Designing an antibody against a CopG family protein

The target is a ribbon-helix-helix CopG family protein from Actinophytocola oryzae. Its site combines helix and loop residues, with acidic side chains lying among hydrophobic ones.

Target sequence: MLGNRTDVEEALEGRLATDPRRINVAISPDTVRALERLIECEDVTLTEALRRLVGYGDFVYRAMRDRGEQLFLTGPDGPREVVLL

Starting antibody Fv: VH: EVQLQESGPSLVKPSQTLSLTCSVTGDAVTNNSWSWIRKFPGNKLEYMGYIRKSGSIFYHPSLKSRISITRDTSKNQHYLQLSSVTTEDTATYYCANPHEDYWGEGTLVTVSA VL: DIVLTQSPATLSVTPGDSVSLSCRASQSVSWILHWYQQKSHESPRLLIKYASRLESGIPSRFSGSGSGTDFTLSINSVETEDFGMYFCQQNYSSARTFGGGTKLEIK

A model of the two together, with the target as the first chain:
Amino acid sequence: MLGNRTDVEEALEGRLATDPRRINVAISPDTVRALERLIECEDVTLTEALRRLVGYGDFVYRAMRDRGEQLFLTGPDGPREVVLL
Amino acid sequence: EVQLQESGPSLVKPSQTLSLTCSVTGDAVTNNSWSWIRKFPGNKLEYMGYIRKSGSIFYHPSLKSRISITRDTSKNQHYLQLSSVTTEDTATYYCANPHEDYWGEGTLVTVSA
Amino acid sequence: DIVLTQSPATLSVTPGDSVSLSCRASQSVSWILHWYQQKSHESPRLLIKYASRLESGIPSRFSGSGSGTDFTLSINSVETEDFGMYFCQQNYSSARTFGGGTKLEIK
């Protein structure tokens, strides 16, 4: 899955304007900063950053809301439960 | 702390391949995105391409038939190759991560018969 | 490609003057536009990210504004160390581009 010139489908990249929807929404400074962090850390476009963060949020939302699962983060300070309000 | 150094020939003949090395110190080459940028006579900058942390690569469409960017994690280096050069490829070449304000010193490459 | 048109091409000023440098994009880049300075015989230096976020260590006389297609870099009371080239640069597209630059020079 490397983006190189041997992938003919990359030549069609410019045609996505007819497939994706455009949205116009006001977003908070916190949301702007979250998008900017992902852009910088992963070196992706704004559109890709939005796709990823929405994807992460949707995954968590469905796991917790629909299946009643608990969310934990494990790091150097040990596990912490994340409680979403 | 993070430092970048370009190395390679300063003179290349037309039709040859220009090959440059960027040596990274102060961090692993896989911990940042790395770009190649060149400055032409006349102070015009061109963003040539970049390699992401993931290893995925983007080449500017104007160069895509002639450019290659790679990295070597064991040597902590990344590389630019530009094939079939002409005198219009004469420029100062920078390796960089512009968003983090990491820039090499730049290396002037002259393409001349 | 998204073309960034900077104006003026050259700006001659006396230290102490305040100036504005324009960058206009051929299509919207939202706020994903950055400003760099390059002095003679030096590498570029990041001044401003995301149209208006001043980078650490950059003097507060520098500021940026704009969104979409029209962007401005302002320098309040130009100092002698400010002379050099200024470039805008967009990362909105995967095909990143620089503006043509504005040369700030002493009158």
């Amino acid at each position: 899955m490397l983006g190189n010139r041997t992938d003919v489908e990359e030549a069609l990249e410019g045609r996505l304007a007819t497939d994706p929807r455009r949205i116009n929404v006001a977003i908070s400074p916190d949301t702007v900063r979250a998008l900017e962090r992902l852009i910088e850390c992963e070196d992706v476009t704004l559109t890709e950053a939005l796709r990823r963060l929405v994807g992460y949020g949707d995954f968590v939302y469905r796991a917790m809301r629909d299946r009643g699962e608990q969310l934990f983060l494990t790091g150097p300070d040990g596990p912490r439960e994340v409680v979403l309000l | 702390e993070v430092q970048l150094q370009e190395s390679g020939p300063s003179l290349v003949k037309p039709s040859q391949t220009l090959s440059l090395t960027c040596s990274v110190t102060g961090d692993a080459v896989t911990n940042n995105s790395w770009s190649w940028i060149r400055k032409f006579p006349g102070n015009k900058l061109e963003y040539m391409g970049y390699i992401r942390k993931s290893g995925s690569i983007f080449y500017h469409p104007s160069l895509k038939s002639r450019i290659s960017i790679t990295r070597d994690t064991s040597k902590n280096q990344h590389y630019l190759q530009l094939s079939s050069v002409t005198t219009e490829d004469t420029a100062t070449y920078y390796c960089a991560n512009p968003h983090e304000d990491y820039w090499g010193e730049g290396t002037l490459v002259t393409v001349s018969a | 490609d998204i073309v960034l048109t900077q104006s003026p091409a050259t700006l001659s000023v006396t230290p102490g003057d305040s100036v504005s440098l324009s960058c206009r994009a051929s299509q919207s880049v939202s706020w994903i536009l950055h400003w760099y300075q390059q002095k003679s015989h030096e590498s570029p230096r990041l001044l401003i990210k995301y149209a208006s976020r001043l980078e650490s260590g950059i003097p507060s006389r520098f500021s940026g504004s704009g969104s979409g297609t029209d962007f401005t870099l302002s320098i309040n009371s130009v100092e002698t160390e400010d002379f050099g080239m200024y470039f805008c640069q967009q990362n909105y597209s995967s095909a990143r581009t620089f503006g043509g630059g504005t040369k700030l020079e002493i009158k």

The site includes helical V32, E36, I39, E40, C41, E42 and L46, and loop residues R22, D43 and T45. Target residues have no prefix, while H: and L: mark the antibody's heavy and light chains, each numbered sequentially. None of these antibodies has been made or assayed, and all structures and outcomes are computed. Each design is built from, and compared with, the best so far, called the parent sequence.

1. Q: What do H:G55P in CDR-H2 and L:R96Y in CDR-L3 do? A: The design ranks worse. In the parent sequence, L:R96 forms a salt bridge with D43, while H:G55 has no steady contact. The new complex cannot be modelled reliably. Tyrosine's lack of charge is a likely cause, though proline may also strain its loop.

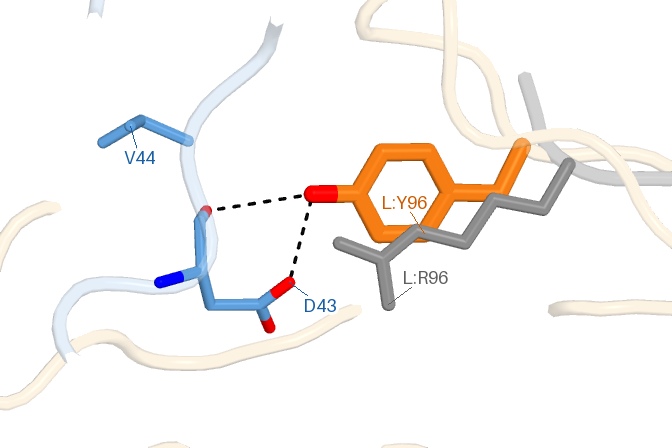
L:R96Y beside D43 and V44, with the old side chain gray, the new one orange and target residues blue. Only one of the repeated predictions is pictured each time, with dashes for its possible hydrogen bonds; only those that persist from model to model count as bonds in the text.

2. Q: How does L:R96Y fare alongside L:Y92K? A: It is predicted to bind far worse, with no dependable placement on the target. L:Y92 only grazes R22, T45 and L46 beforehand. A lysine there apparently cannot replace the positive charge facing D43, and may do harm of its own.

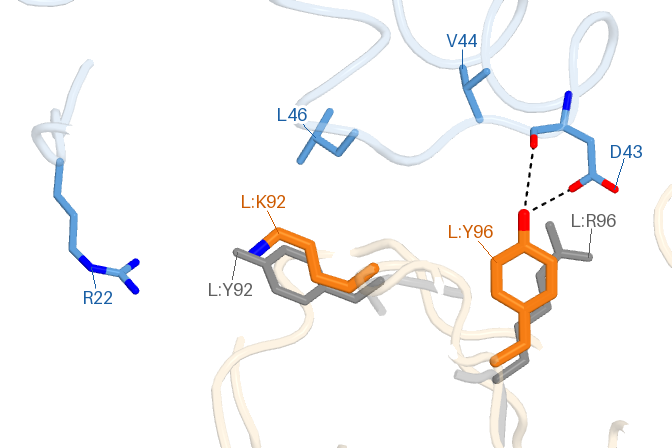
L:R96Y and L:Y92K with R22, D43, V44 and L46.

3. Q: What follows from L:R96K alone? A: It is predicted to stabilize the complex and joins the parent sequence. Lysine keeps the salt bridge with D43, and H:Y50 now also rests against that aspartate. The smaller charged group may leave more room for neighbours to close around D43.

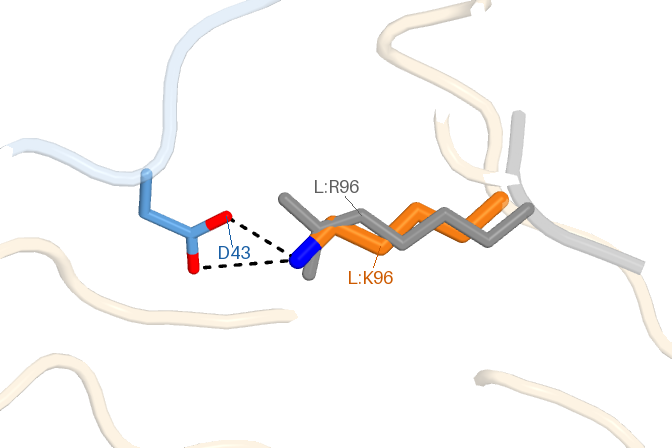
L:R96K next to D43.

4. Q: What about L:K49R in the framework with L:S94E in CDR-L3? A: The pair comes out ahead in the prediction, and both changes are kept. Arginine preserves the salt bridge to E40. The longer glutamate packs against T45, which serine hardly reaches, and H:H99 gains a hydrogen bond to D43. These additions may explain the gain, but neither change is tried alone.

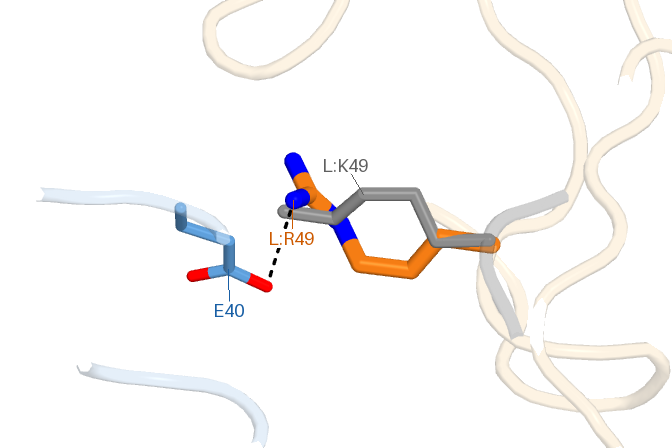
L:K49R next to E40.

5. Q: How do H:S33T, H:Y50E, H:R52A and L:S30A act together? A: They rank far worse, and the binding geometry becomes uncertain. In the parent sequence, H:S33, H:Y50 and H:R52 surround D43, with the serine hydrogen bonding to it and the arginine to its backbone. L:S30 merely brushes L46. Removing a positive charge and adding a negative one probably makes this pocket inhospitable to aspartate.

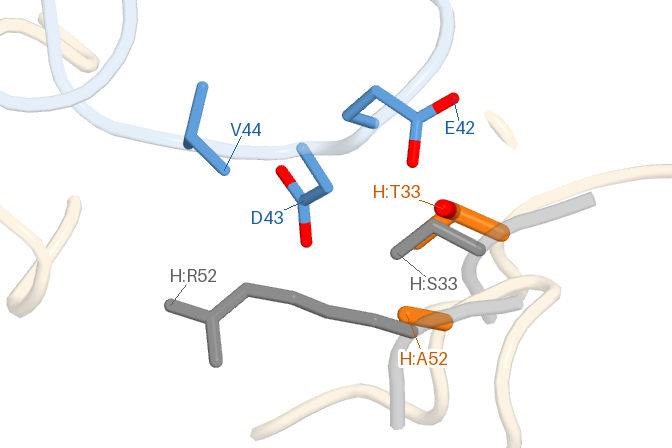
H:S33T and H:R52A with E42, D43 and V44.

6. Q: What results from H:K53N, L:N91S, L:Y92N and L:E94D? A: The set is predicted to destabilize the complex. H:N53 keeps the hydrogen bond to the C41 backbone but loses lysine's packing there, and the shorter L:D94 scarcely reaches T45. Faint contacts from L:N91 to I39 and L:Y92 to R22 disappear. H:H99 also stops packing against E40, and L:R53 comes near the like-charged R33. Smaller side chains seem to loosen the fit collectively.

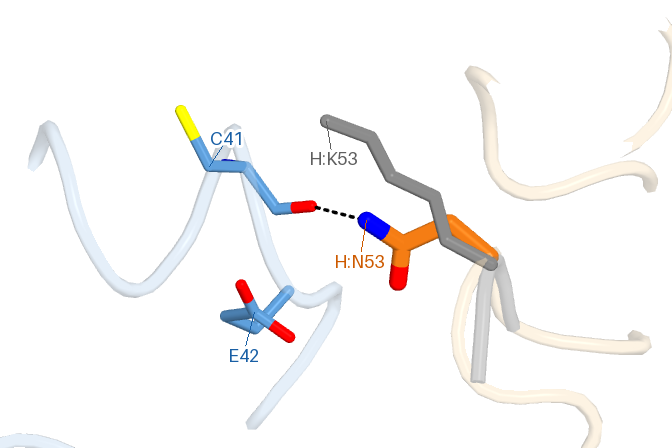
H:K53N with C41 and E42, the old binder laid onto the new pose.

7. Q: What if H:S33T and H:R52A accompany L:S30F and L:E94K? A: The design falls far behind in the prediction, and its contacts cannot be trusted. The changes affect the hydrogen bond donors to D43, the light touch on L46 and the packing against T45. Design 5 shares the heavy-chain pair, which casts suspicion on losing H:R52 without isolating it.

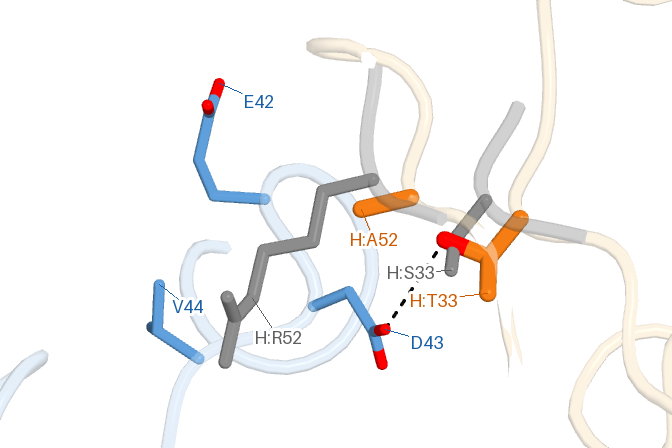
H:R52A and H:S33T with E42, D43 and V44.

8. Q: What do H:H99Y, L:R49K, L:Y50F and L:N91S produce? A: This design is predicted to bind better and becomes the parent sequence. In CDR-H3, H:Y99 trades histidine's hydrogen bond to D43 for packing, and still lies against E40. In CDR-L2, L:F50 gives up a hydrogen bond to E40 but adds I39 to its packing with E36 and E40. The restored L:K49 retains the E40 salt bridge, L:S91 only skims T45, and H:K53 no longer packs against C41. Broader aromatic contact plausibly outweighs the losses, although the credit belongs to the whole set.

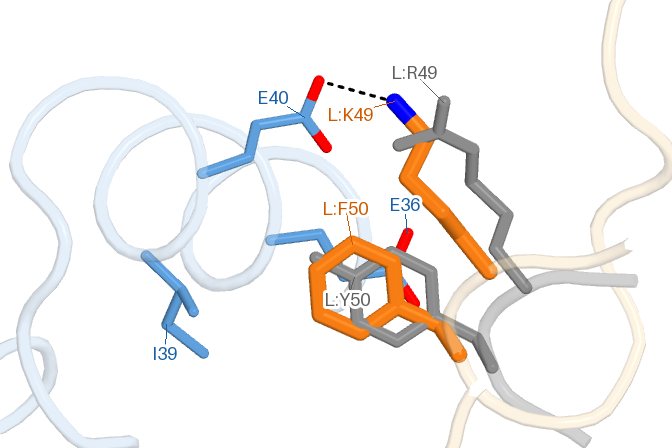
L:Y50F and L:R49K with E36, I39 and E40.

9. Q: What is the effect of L:S30L in CDR-L1? A: It ranks about level and is not kept. Leucine, like serine, makes only glancing contact with L46, while L:I32 loses its packing there. The extra hydrophobic bulk appears to bring no net benefit.

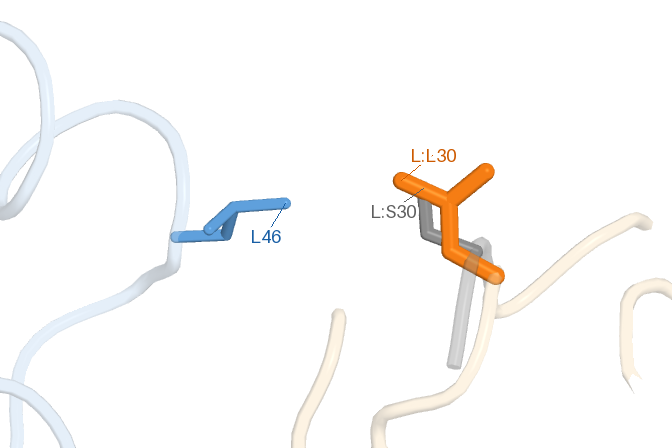
L:S30L next to L46.

10. Q: How do H:S33N in CDR-H1 and L:S30M fare? A: Predicted binding is essentially unchanged, so the parent sequence stays. Asparagine still packs against D43, but its hydrogen bond goes to the C41 backbone instead. Methionine makes fuller contact with L46 than serine does. The changes may each be neutral or may offset one another.

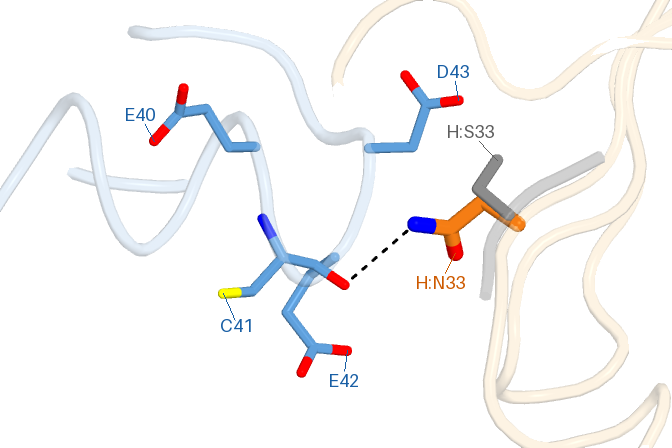
H:S33N with E40, C41, E42 and D43.

11. Q: What comes of H:S35A, H:R52E, L:F50G and L:K96Q? A: They are predicted to destabilize the complex greatly, leaving no credible bound arrangement. H:S35 is only marginally in contact with D43, but H:R52 bonds to its backbone and L:K96 pairs with its charge. Reversing one positive charge and neutralizing the other probably disfavors this acidic site. Glycine also removes the ring covering E36, I39 and E40.

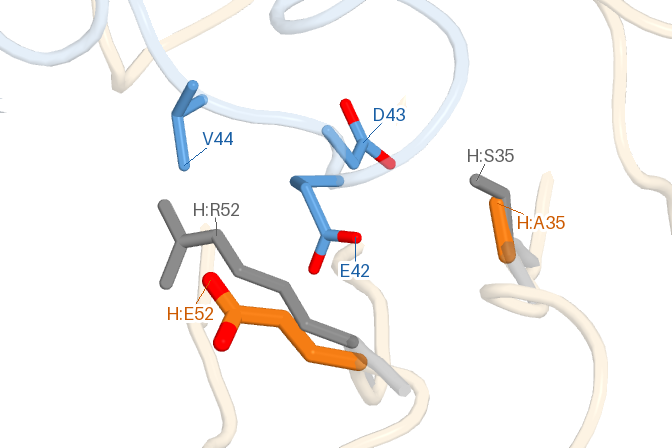
H:R52E and H:S35A with E42, D43 and V44, the variant laid onto the earlier design's pose.

12. Q: Where do H:S33K and L:S93R lead? A: The design ranks worse. Lysine packs against C41 and D43 and bonds to the E40 backbone, but serine's hydrogen bond to D43 is gone. So is a salt bridge that H:K53 makes with E42 in the parent sequence. L:R93, like the serine it replaces, hardly meets T45. A long cation at H:33 may disturb H:K53.

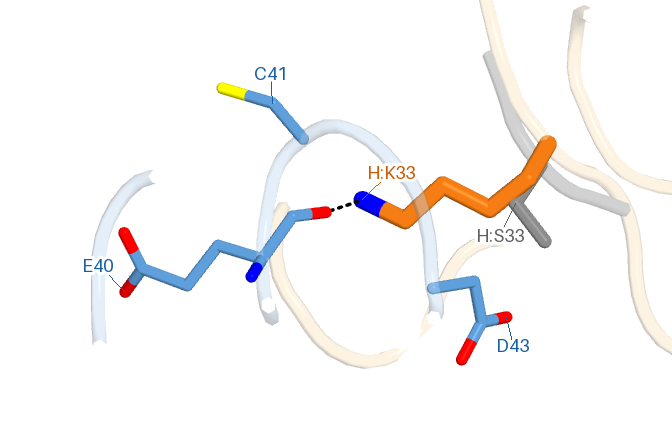
H:S33K with E40, C41 and D43.

13. Q: What does H:S33R do by itself? A: It is predicted to bind worse. Arginine replaces serine's hydrogen bond to D43 with a salt bridge, bonds to the E40 backbone and packs against both residues. However, H:K53 loses its links to the C41 backbone and E42. Together with design 12, this suggests that a long, positive side chain here costs its neighbour more than it contributes.

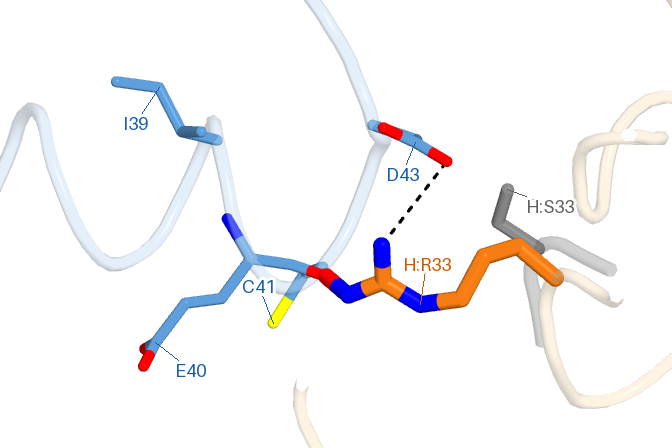
H:S33R with I39, E40, C41 and D43.

14. Q: How does the complex respond to L:S30I and L:S91K? A: It comes out behind in the prediction. Isoleucine remains at the fringe of L46. Whereas L:S91 just brushes T45, lysine bonds to the I39 backbone, packs against I39 and D43, and forms a salt bridge with D43. L:K49 also gains packing against E40. These contacts do not explain the decline, though burying another charge near L:K96 could be costly.

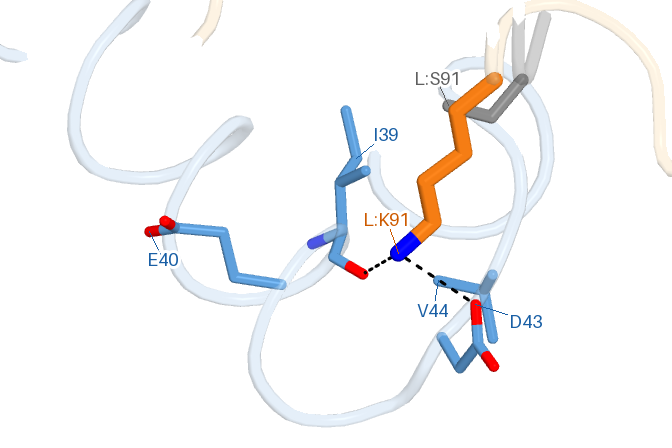
L:S91K with I39, E40, D43 and V44.

15. Q: What happens with L:Y92M? A: The prediction is roughly a tie, and the change is not adopted. Methionine settles against L46, replacing tyrosine's slight contacts with R22, T45 and L46. Either side chain seems acceptable beside this leucine.

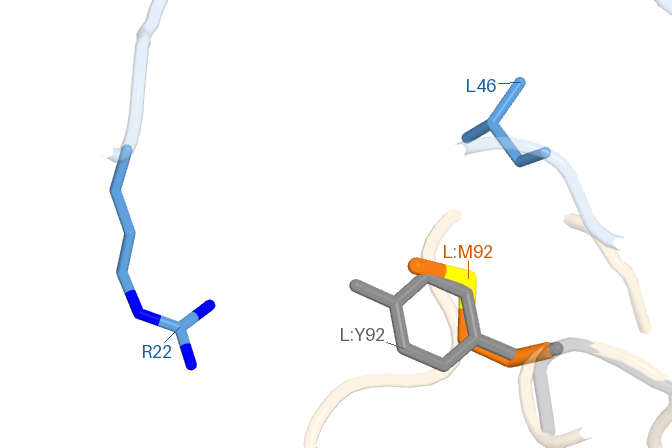
L:Y92M with R22 and L46.

16. Q: What about H:S33H, L:S30F, L:F50R and L:Y92F? A: The design ranks far worse, and no reliable pose emerges. Arginine might seem suited to E36 and E40, but it replaces a ring that packs against them and the hydrophobic I39. Histidine may crowd D43 where serine hydrogen bonds, and the phenylalanines replace residues in slight contact with L46. No single change can be blamed.

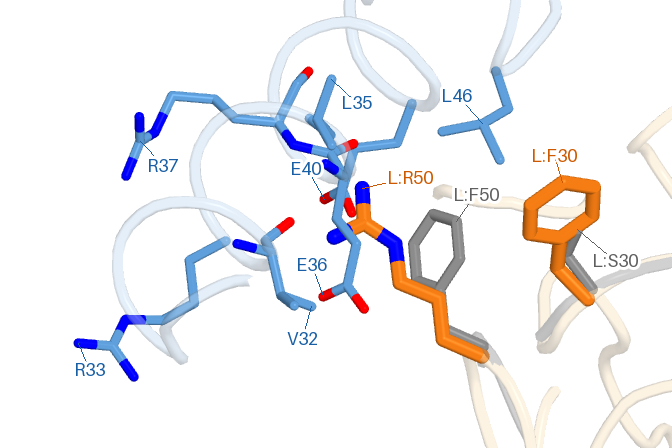
L:F50R and L:S30F with V32, E36, E40, L46 and nearby residues, the variant laid onto the earlier design's pose.

Design 8 is the best overall. It carries H:H99Y, L:Y50F, L:N91S, L:S94E and L:R96K and ranks far better than the start, with moderate confidence in its predicted interface.

Final sequence: VH: EVQLQESGPSLVKPSQTLSLTCSVTGDAVTNNSWSWIRKFPGNKLEYMGYIRKSGSIFYHPSLKSRISITRDTSKNQHYLQLSSVTTEDTATYYCANPYEDYWGEGTLVTVSA VL: DIVLTQSPATLSVTPGDSVSLSCRASQSVSWILHWYQQKSHESPRLLIKFASRLESGIPSRFSGSGSGTDFTLSINSVETEDFGMYFCQQSYSEAKTFGGGTKLEIK

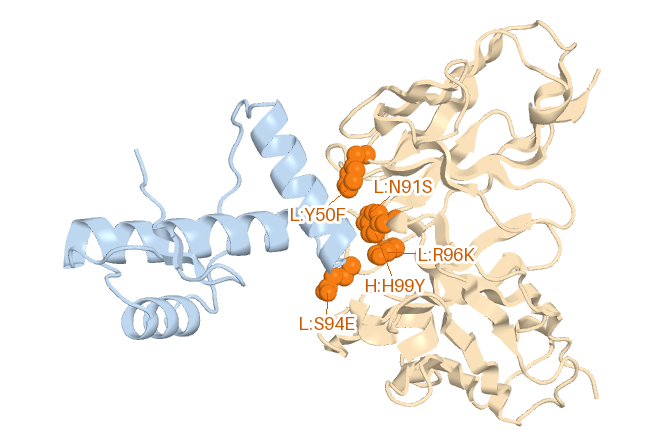
The whole final complex, with the target pale blue, the binder pale orange and side chains that differ from the start as orange spheres.

The predictions favor a binder that encloses D43. That means a positive charge at L:96, preferably lysine, a small polar residue at H:33, H:R52 bonding to the backbone, and aromatic packing from H:Y50 and H:Y99. Next to this pocket, H:K53 holds C41 and E42. Along the helix, they favor positive side chains at L:49 for E40 and at L:53 for E36 and E40, plus an aromatic ring at L:50. L:W31 covers V32 and L46 and hydrogen bonds to E36, L:I32 adds packing at L46, and L:E94 reaches T45.

The predictions disfavor combinations that strip positive charge from around D43 or remove the L:50 ring. Extra long cations at H:33 or L:91 also appear in poorer designs, even when they form salt bridges. Some hydrophobic changes at L:30 and L:92 are tolerated, but they bring no predicted gain.